The surface this binder covers is mostly helical, with hydrophobic side chains bordered by charged and polar ones. It belongs to a metal dependent phosphohydrolase from the Parcubacteria group.

Target sequence: MATMEKEITLPTGVVLREPESSSLPESQKHFLLFIPWDDKYLSNVPEKYRSYFLDCLPELGVRTTDVHVAVCFSFFEKLILAYEKEINEMIDRDVVALAFILHDIGWSRLNEKEIAESLGIKGLVLTGNSLTPKEKHAIEGEKIAIEKL

The starting design is a 76-residue minibinder with three helices at the interface: MKFFKIKKNKEYEEILEEFAERYIRAGVMSREEARDTFETLLLLFAKLPKSKSKNKKEQVKIILKELRKFLKEENQ

Folding the sequences together gives this model.
């Protein structure tokens, strides 16, 4: 068993974990805390999209993106139905589901400093880049999506 | 974020309350994160291509491009 990980259990029972290794100083590692993936979340993803989600899962395992996407799918159908009712028009669930899976996949291409900046160190430029982490993750996500589609 | 907020209608608020019972109280998702998710999903809906003649893969690429543009404009 790997023993280099640290875990924090919140009063609600949610487990947060530190990465096994990190290039960040110890005082900044808390910005990299994430909810570890658990197969129980897969049931939130409609069966039609599960194989595609699983294929993407290794690249969704940054910034808690995998858990976030799976949890968000739990209200996917209800929000779509509410939106279709509002606009009085059917929308393509397949297109939206794929976009949802892929829109945050670009976090996998950012380094730890960029991830930490996105999560809490506002006003402190860790990377020196002219692009914000959010802009960069969208650019990188678009590139990955071309590969996956 | 100025483009979309969750509309103050009964159906969206009911969905948000369901998340409060299931995920927000458990600490898996904050209420702010849930609202941001609703806004992101609605943004993706709003960016669906007007023409349905494009195949689904191309439609997905268009949505992601429009999201990238939105995030760039949000920064200035």

Every structure and every effect on binding described here is computed, not measured. Each round makes changes to the incumbent, the best binder up to that point, and is compared with it.

## Round 1

Q: What happens with L44Q/K57Y, in helices 2 and 3?

A: The pair is expected to hurt binding badly. Binder L44 grazes target A99 and F100, while binder K57 lies against target L149 and hydrogen-bonds to its backbone. The variant has no reliably modelled binding position, so its contacts cannot show which change is responsible.

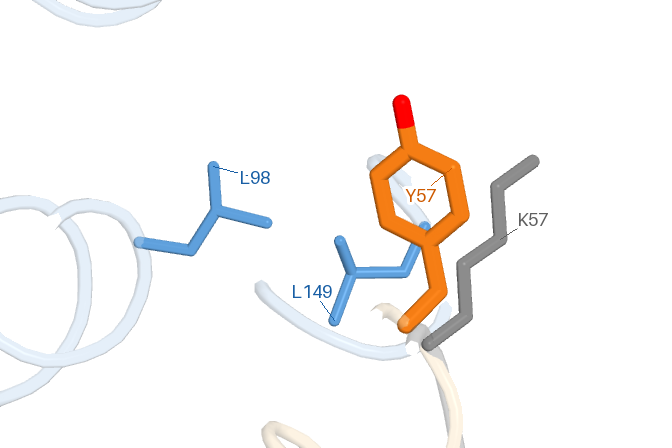
K57Y near target L98 and L149, with the old side chain gray, the new one orange and target residues blue. These views use one predicted model apiece and draw its polar contacts as dashes; some don't hold up in repeat predictions, and the text doesn't count them.

## Round 2

Q: How does Y12F/V28I, in helix 1 and the following loop, fare?

A: It is expected to help, and becomes the incumbent. Binder F12 loses tyrosine's hydrogen bond to target E86 but adds contact with target Y83, and binder N9 now bonds to E86. Binder I28 settles against target L32 and I35, with a backbone hydrogen bond to L32. Closer hydrophobic contact at either site could explain the gain.

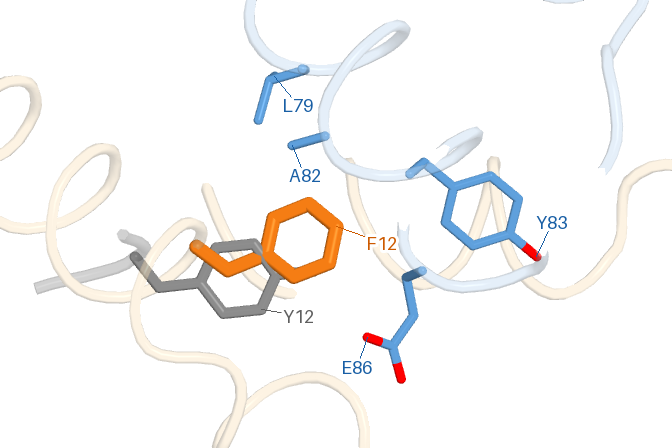
Y12F beside target L79, A82, Y83 and E86, with the old binder overlaid on the new pose.

## Round 3

Q: What about A26I/S30N, in the same helix and loop?

A: These changes are expected to help and are carried forward. Binder I26 brushes target I35, Y41, V67 and V71, where alanine makes no lasting contact, and binder N30 only skims target S27 and H30. Elsewhere, binder Y23 gains a hydrogen bond to the backbone of target H68. Such light contacts leave the cause uncertain.

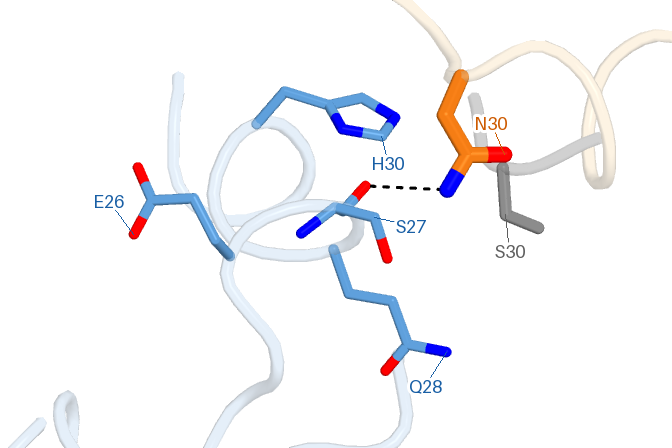
S30N near target E26, S27, Q28 and H30.

## Round 4

Q: What does R68Q do in helix 3?

A: It is expected to hurt. Binder Q68 keeps arginine's contacts with target A138 and I139, but the salt bridge to target E142 becomes a hydrogen bond. Although binder K65 now pairs with E142, a positive charge at position 68 itself seems to matter.

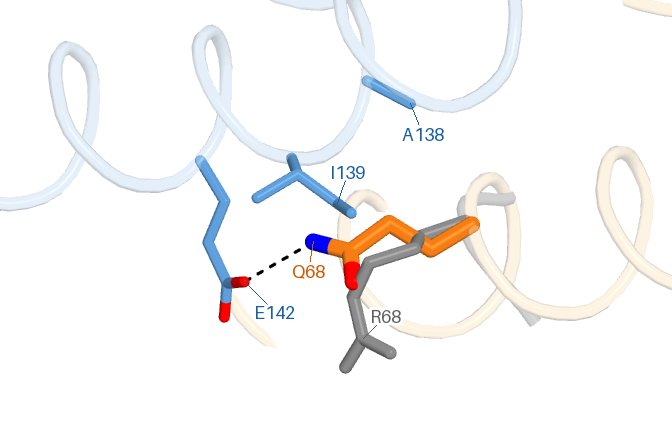
R68Q beside target A138, I139 and E142.

## Round 5

Q: And E11F/R68L, in helices 1 and 3?

A: This is expected to hurt severely. Binder F11 still meets target A82, and binder L68 still meets target A138 and I139, but the salt bridges to target K85 and E142 disappear. Hydrophobic contact apparently cannot replace the charge pairing, though each change's share is unknown.

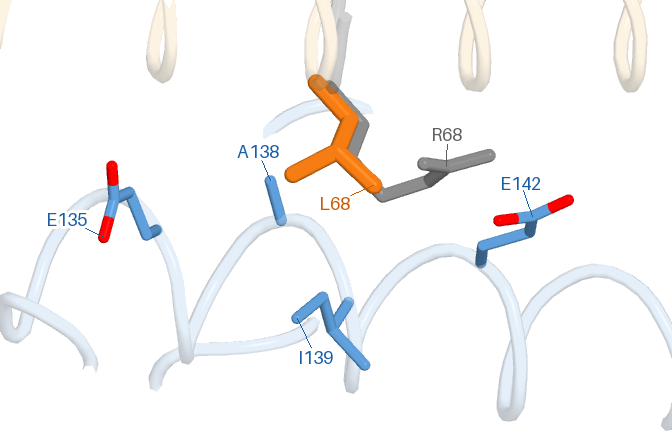
R68L among target E135, A138, I139 and E142.

## Round 6

Q: What follows from A46Y in helix 2?

A: The change is expected to help, giving a new incumbent. Alanine hardly reaches target Y83, whereas binder Y46 rests against target Y83 and E86 and hydrogen-bonds to the latter. A ring with a hydroxyl plausibly suits these neighbouring aromatic and acidic residues.

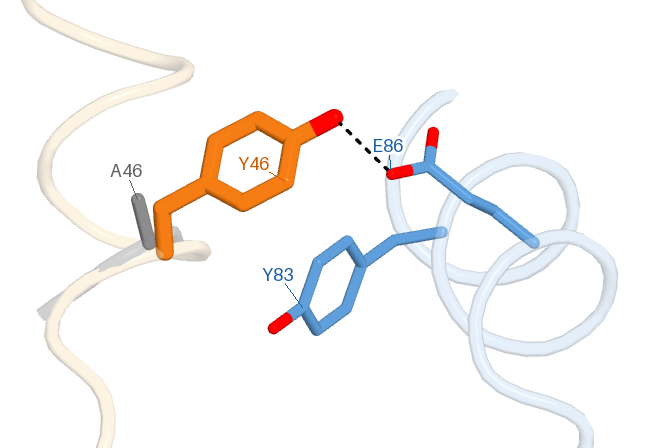
A46Y beside target Y83 and E86.

## Round 7

Q: How does L44A, also in helix 2, compare?

A: It is expected to hurt a great deal. In the incumbent, binder L44 nestles against target A99, F100 and H103. Alanine holds no stable contact, and nearby binder L41 loses target C72 and F100. The shorter side chain probably leaves a gap in the hydrophobic core of the interface.

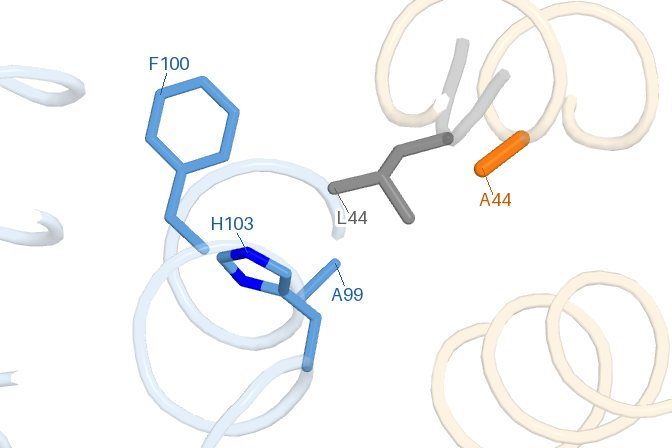
L44A facing target A99, F100 and H103.

## Round 8

Q: What is the effect of Y23L/F45Q, in helices 1 and 2?

A: Together they are expected to hurt heavily. Binder L23 keeps contact with target V71 but loses tyrosine's hydrogen bonding to target H68. Binder F45 fills a pocket formed by target L79, I80, Y83, I91, V96 and F100, whereas Q45 sits by target D92, V95 and V96, bonding to the D92 backbone. A polar amide likely suits that pocket poorly, but either change could contribute.

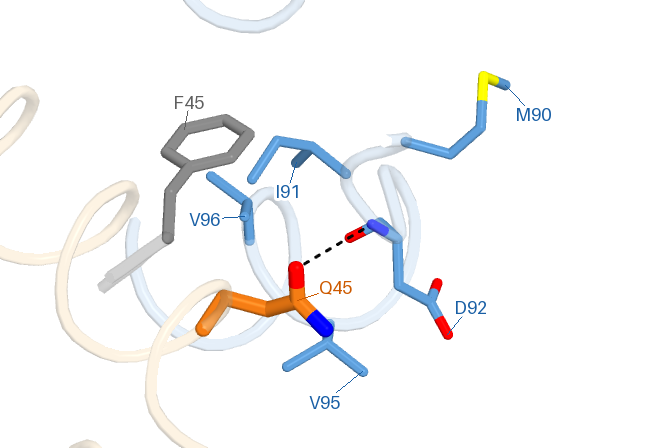
F45Q near target M90, I91, D92, V95 and V96, with the old binder overlaid on the new pose.

## Round 9

Q: Where does V60R/K61R in helix 3 lead?

A: It is expected to hurt greatly. Binder V60 tucks against target V95, L98 and L149, of which R60 retains only L149. Binder R61 loses lysine's contacts with target I146 and L149. The whole binder shifts, and its Y46 parts from target E86. Bulky charged groups may fit this hydrophobic stretch poorly.

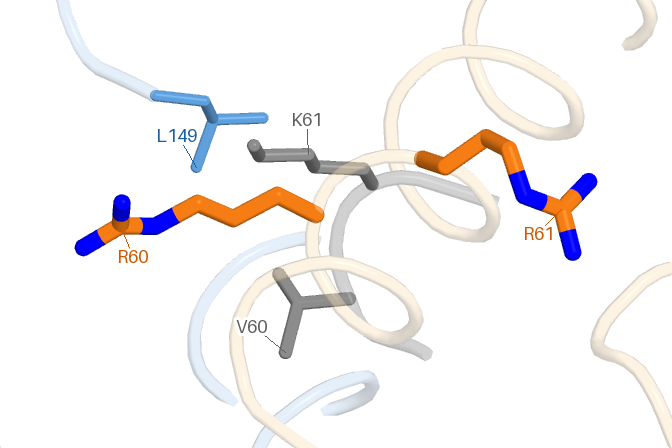
V60R/K61R near target L149, with the old binder overlaid on the new pose.

## Round 10

Q: What does T37E do in helix 2?

A: It is expected to make little difference, so the incumbent stays. Threonine only grazes target H68, while binder E37 hydrogen-bonds to target H68 and H103. It also approaches the negatively charged target D104, and repulsion may cancel the benefit.

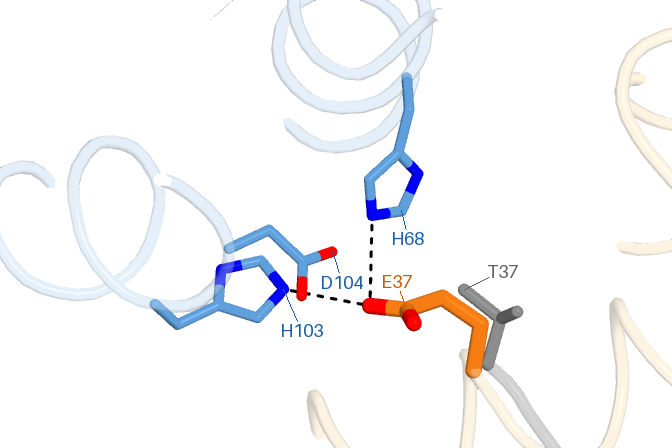
T37E near target H68, H103 and D104.

## Round 11

Q: What comes of F45L/L71V, in helices 2 and 3?

A: Predicted binding stays about level, and neither change is kept. Binder L45 retains target L79, Y83 and V96 but loses I80, I91 and F100. Binder V71 sits against target K134, E135 and A138, which leucine touches only lightly. Either the pocket accepts a smaller hydrophobe or the changes offset each other.

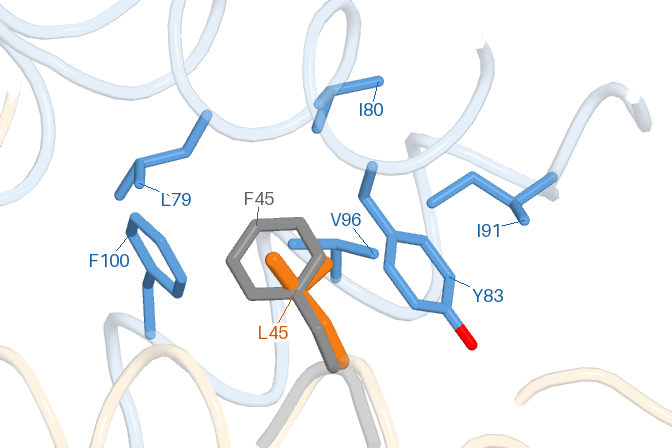
F45L among target L79, I80, Y83, I91, V96 and F100.

## Round 12

Q: How does Y23W/E33M, in helices 1 and 2, turn out?

A: The combination is expected to hurt. Binder W23 stays against target V71 but loses the hydrogen bonding to target H68. Binder M33 meets target L33 and L119, whereas glutamate skims target T12 and V14. As in round 8, losing the tyrosine hydroxyl is a possible cause, though it is not tested alone.

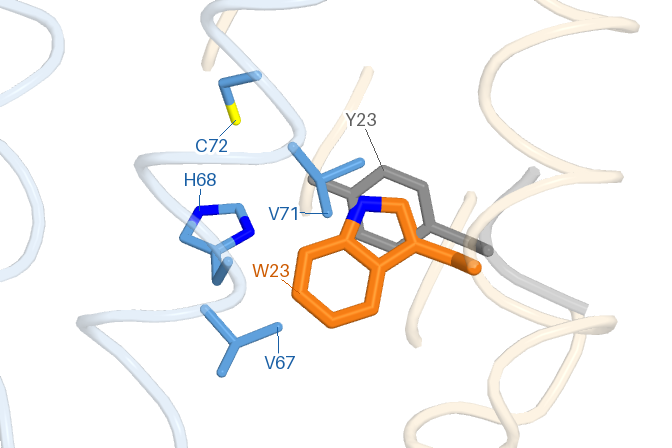
Y23W beside target V67, H68, V71 and C72.

## Round 13

Q: What about Q59E/R68H in helix 3?

A: Expect this pair to hurt markedly. Binder E59 touches target V95 just as glutamine does. Binder H68 keeps target A138 and I139 but offers target E142 a hydrogen bond in place of a salt bridge. That echoes round 4, although the added negative charge at 59 may also matter.

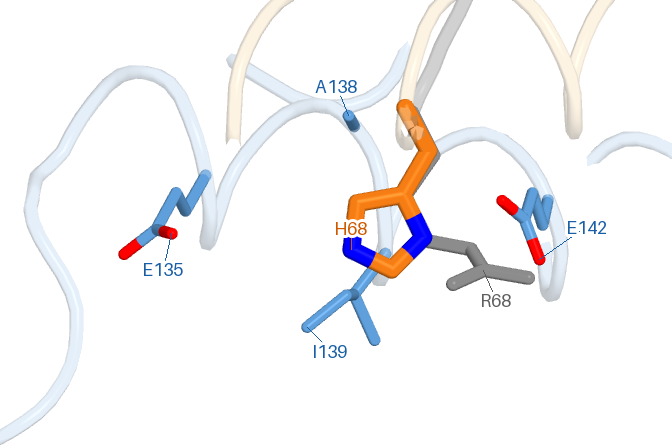
R68H among target E135, A138, I139 and E142.

## Round 14

Q: How does F45L/K61I, in helices 2 and 3, compare?

A: No real change in binding is expected, and the incumbent remains. Binder L45 again keeps target L79, Y83 and V96, filling less of the pocket than phenylalanine. Binder I61 holds on to target I146 and trades L149 for A145. Both sites keep hydrophobic contact, which may be enough.

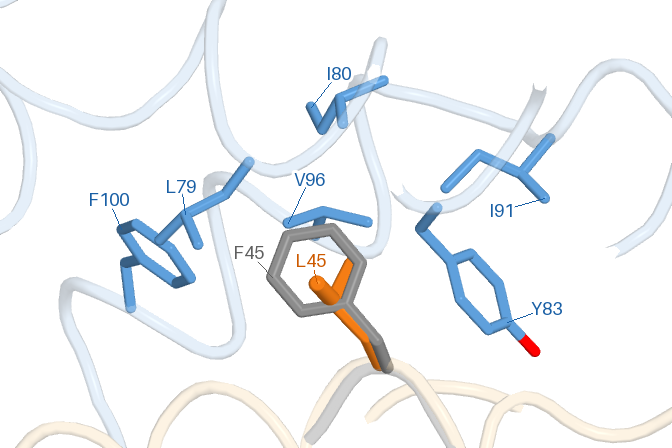
F45L in the pocket of target L79, I80, Y83, I91, V96 and F100.

## Round 15

Q: And K61I alone?

A: It is expected neither to help nor to hurt, and is not adopted. Binder I61 again meets target A145 and I146, while binder K65 gains a salt bridge to target E142. Position 61 apparently needs no charge, and comparison with round 14 suggests that F45L is roughly neutral too.

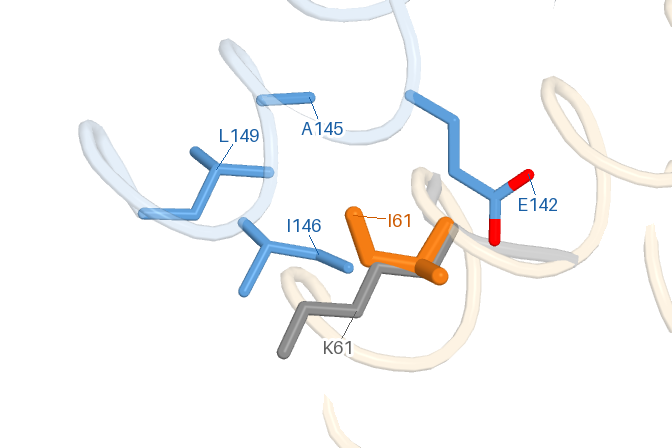
K61I near target E142, A145, I146 and L149.

## Round 16

Q: What does I26M do in helix 1?

A: Binding is expected to remain much the same, so isoleucine stays. In the incumbent, binder I26 leans on target I35, while M26 meets target V71 instead. One hydrophobic contact seems to be exchanged for a comparable one.

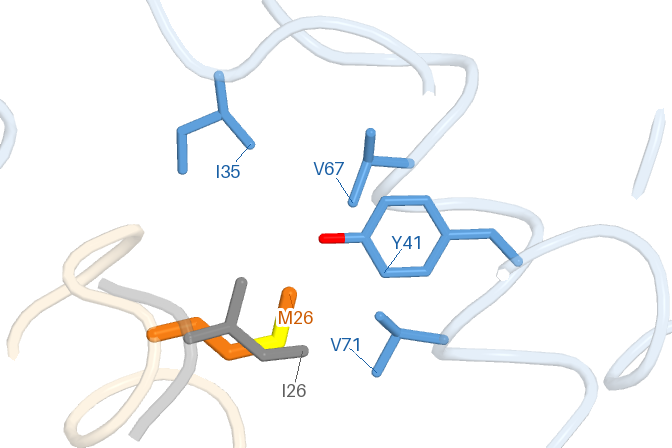
I26M among target I35, Y41, V67 and V71.

## What the target wants

The best design overall is the round 6 incumbent, carrying Y12F/A26I/V28I/S30N/A46Y. Its predicted binding is far better than the start's, and its interface is modelled with confidence.

Final sequence: MKFFKIKKNKEFEEILEEFAERYIRIGIMNREEARDTFETLLLLFYKLPKSKSKNKKEQVKIILKELRKFLKEENQ

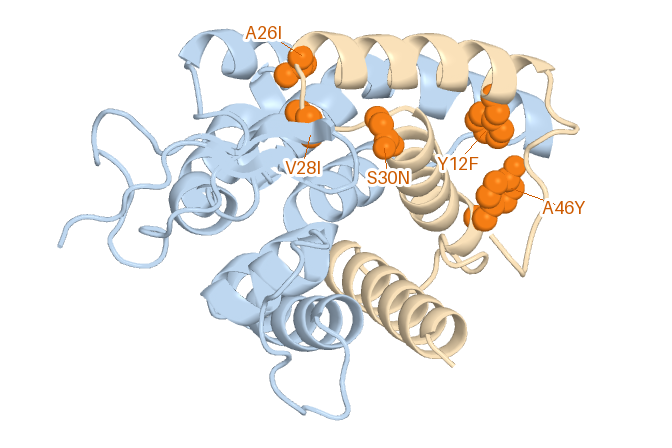
The final complex, with the target pale blue, the binder pale orange and side chains that differ from the start as orange spheres.

The predictions favor a hydrophobic core. Binder position 44 needs more bulk than alanine, with leucine covering target A99, F100 and H103. Position 45 takes phenylalanine or leucine beside target L79, Y83 and V96, and valine at 60 fits target V95, L98 and L149. Binder F12 and I28 belong to a helpful pair of changes, as do I26 and N30, without individual credit. Positions 26 and 61 tolerate some variation.

Around that core, the predictions favor matched polar partners: binder R68 with target E142, binder Y46 with target Y83 and E86 and, less certainly, binder Y23 with target H68 and binder E11 with target K85. They argue against shrinking position 44 or removing the charge at 68. Glutamine at 44 or 45 and arginine at 60 also look risky, though each appears only alongside another change. New hydrogen bonds from an acid placed near target D104 bring no predicted gain.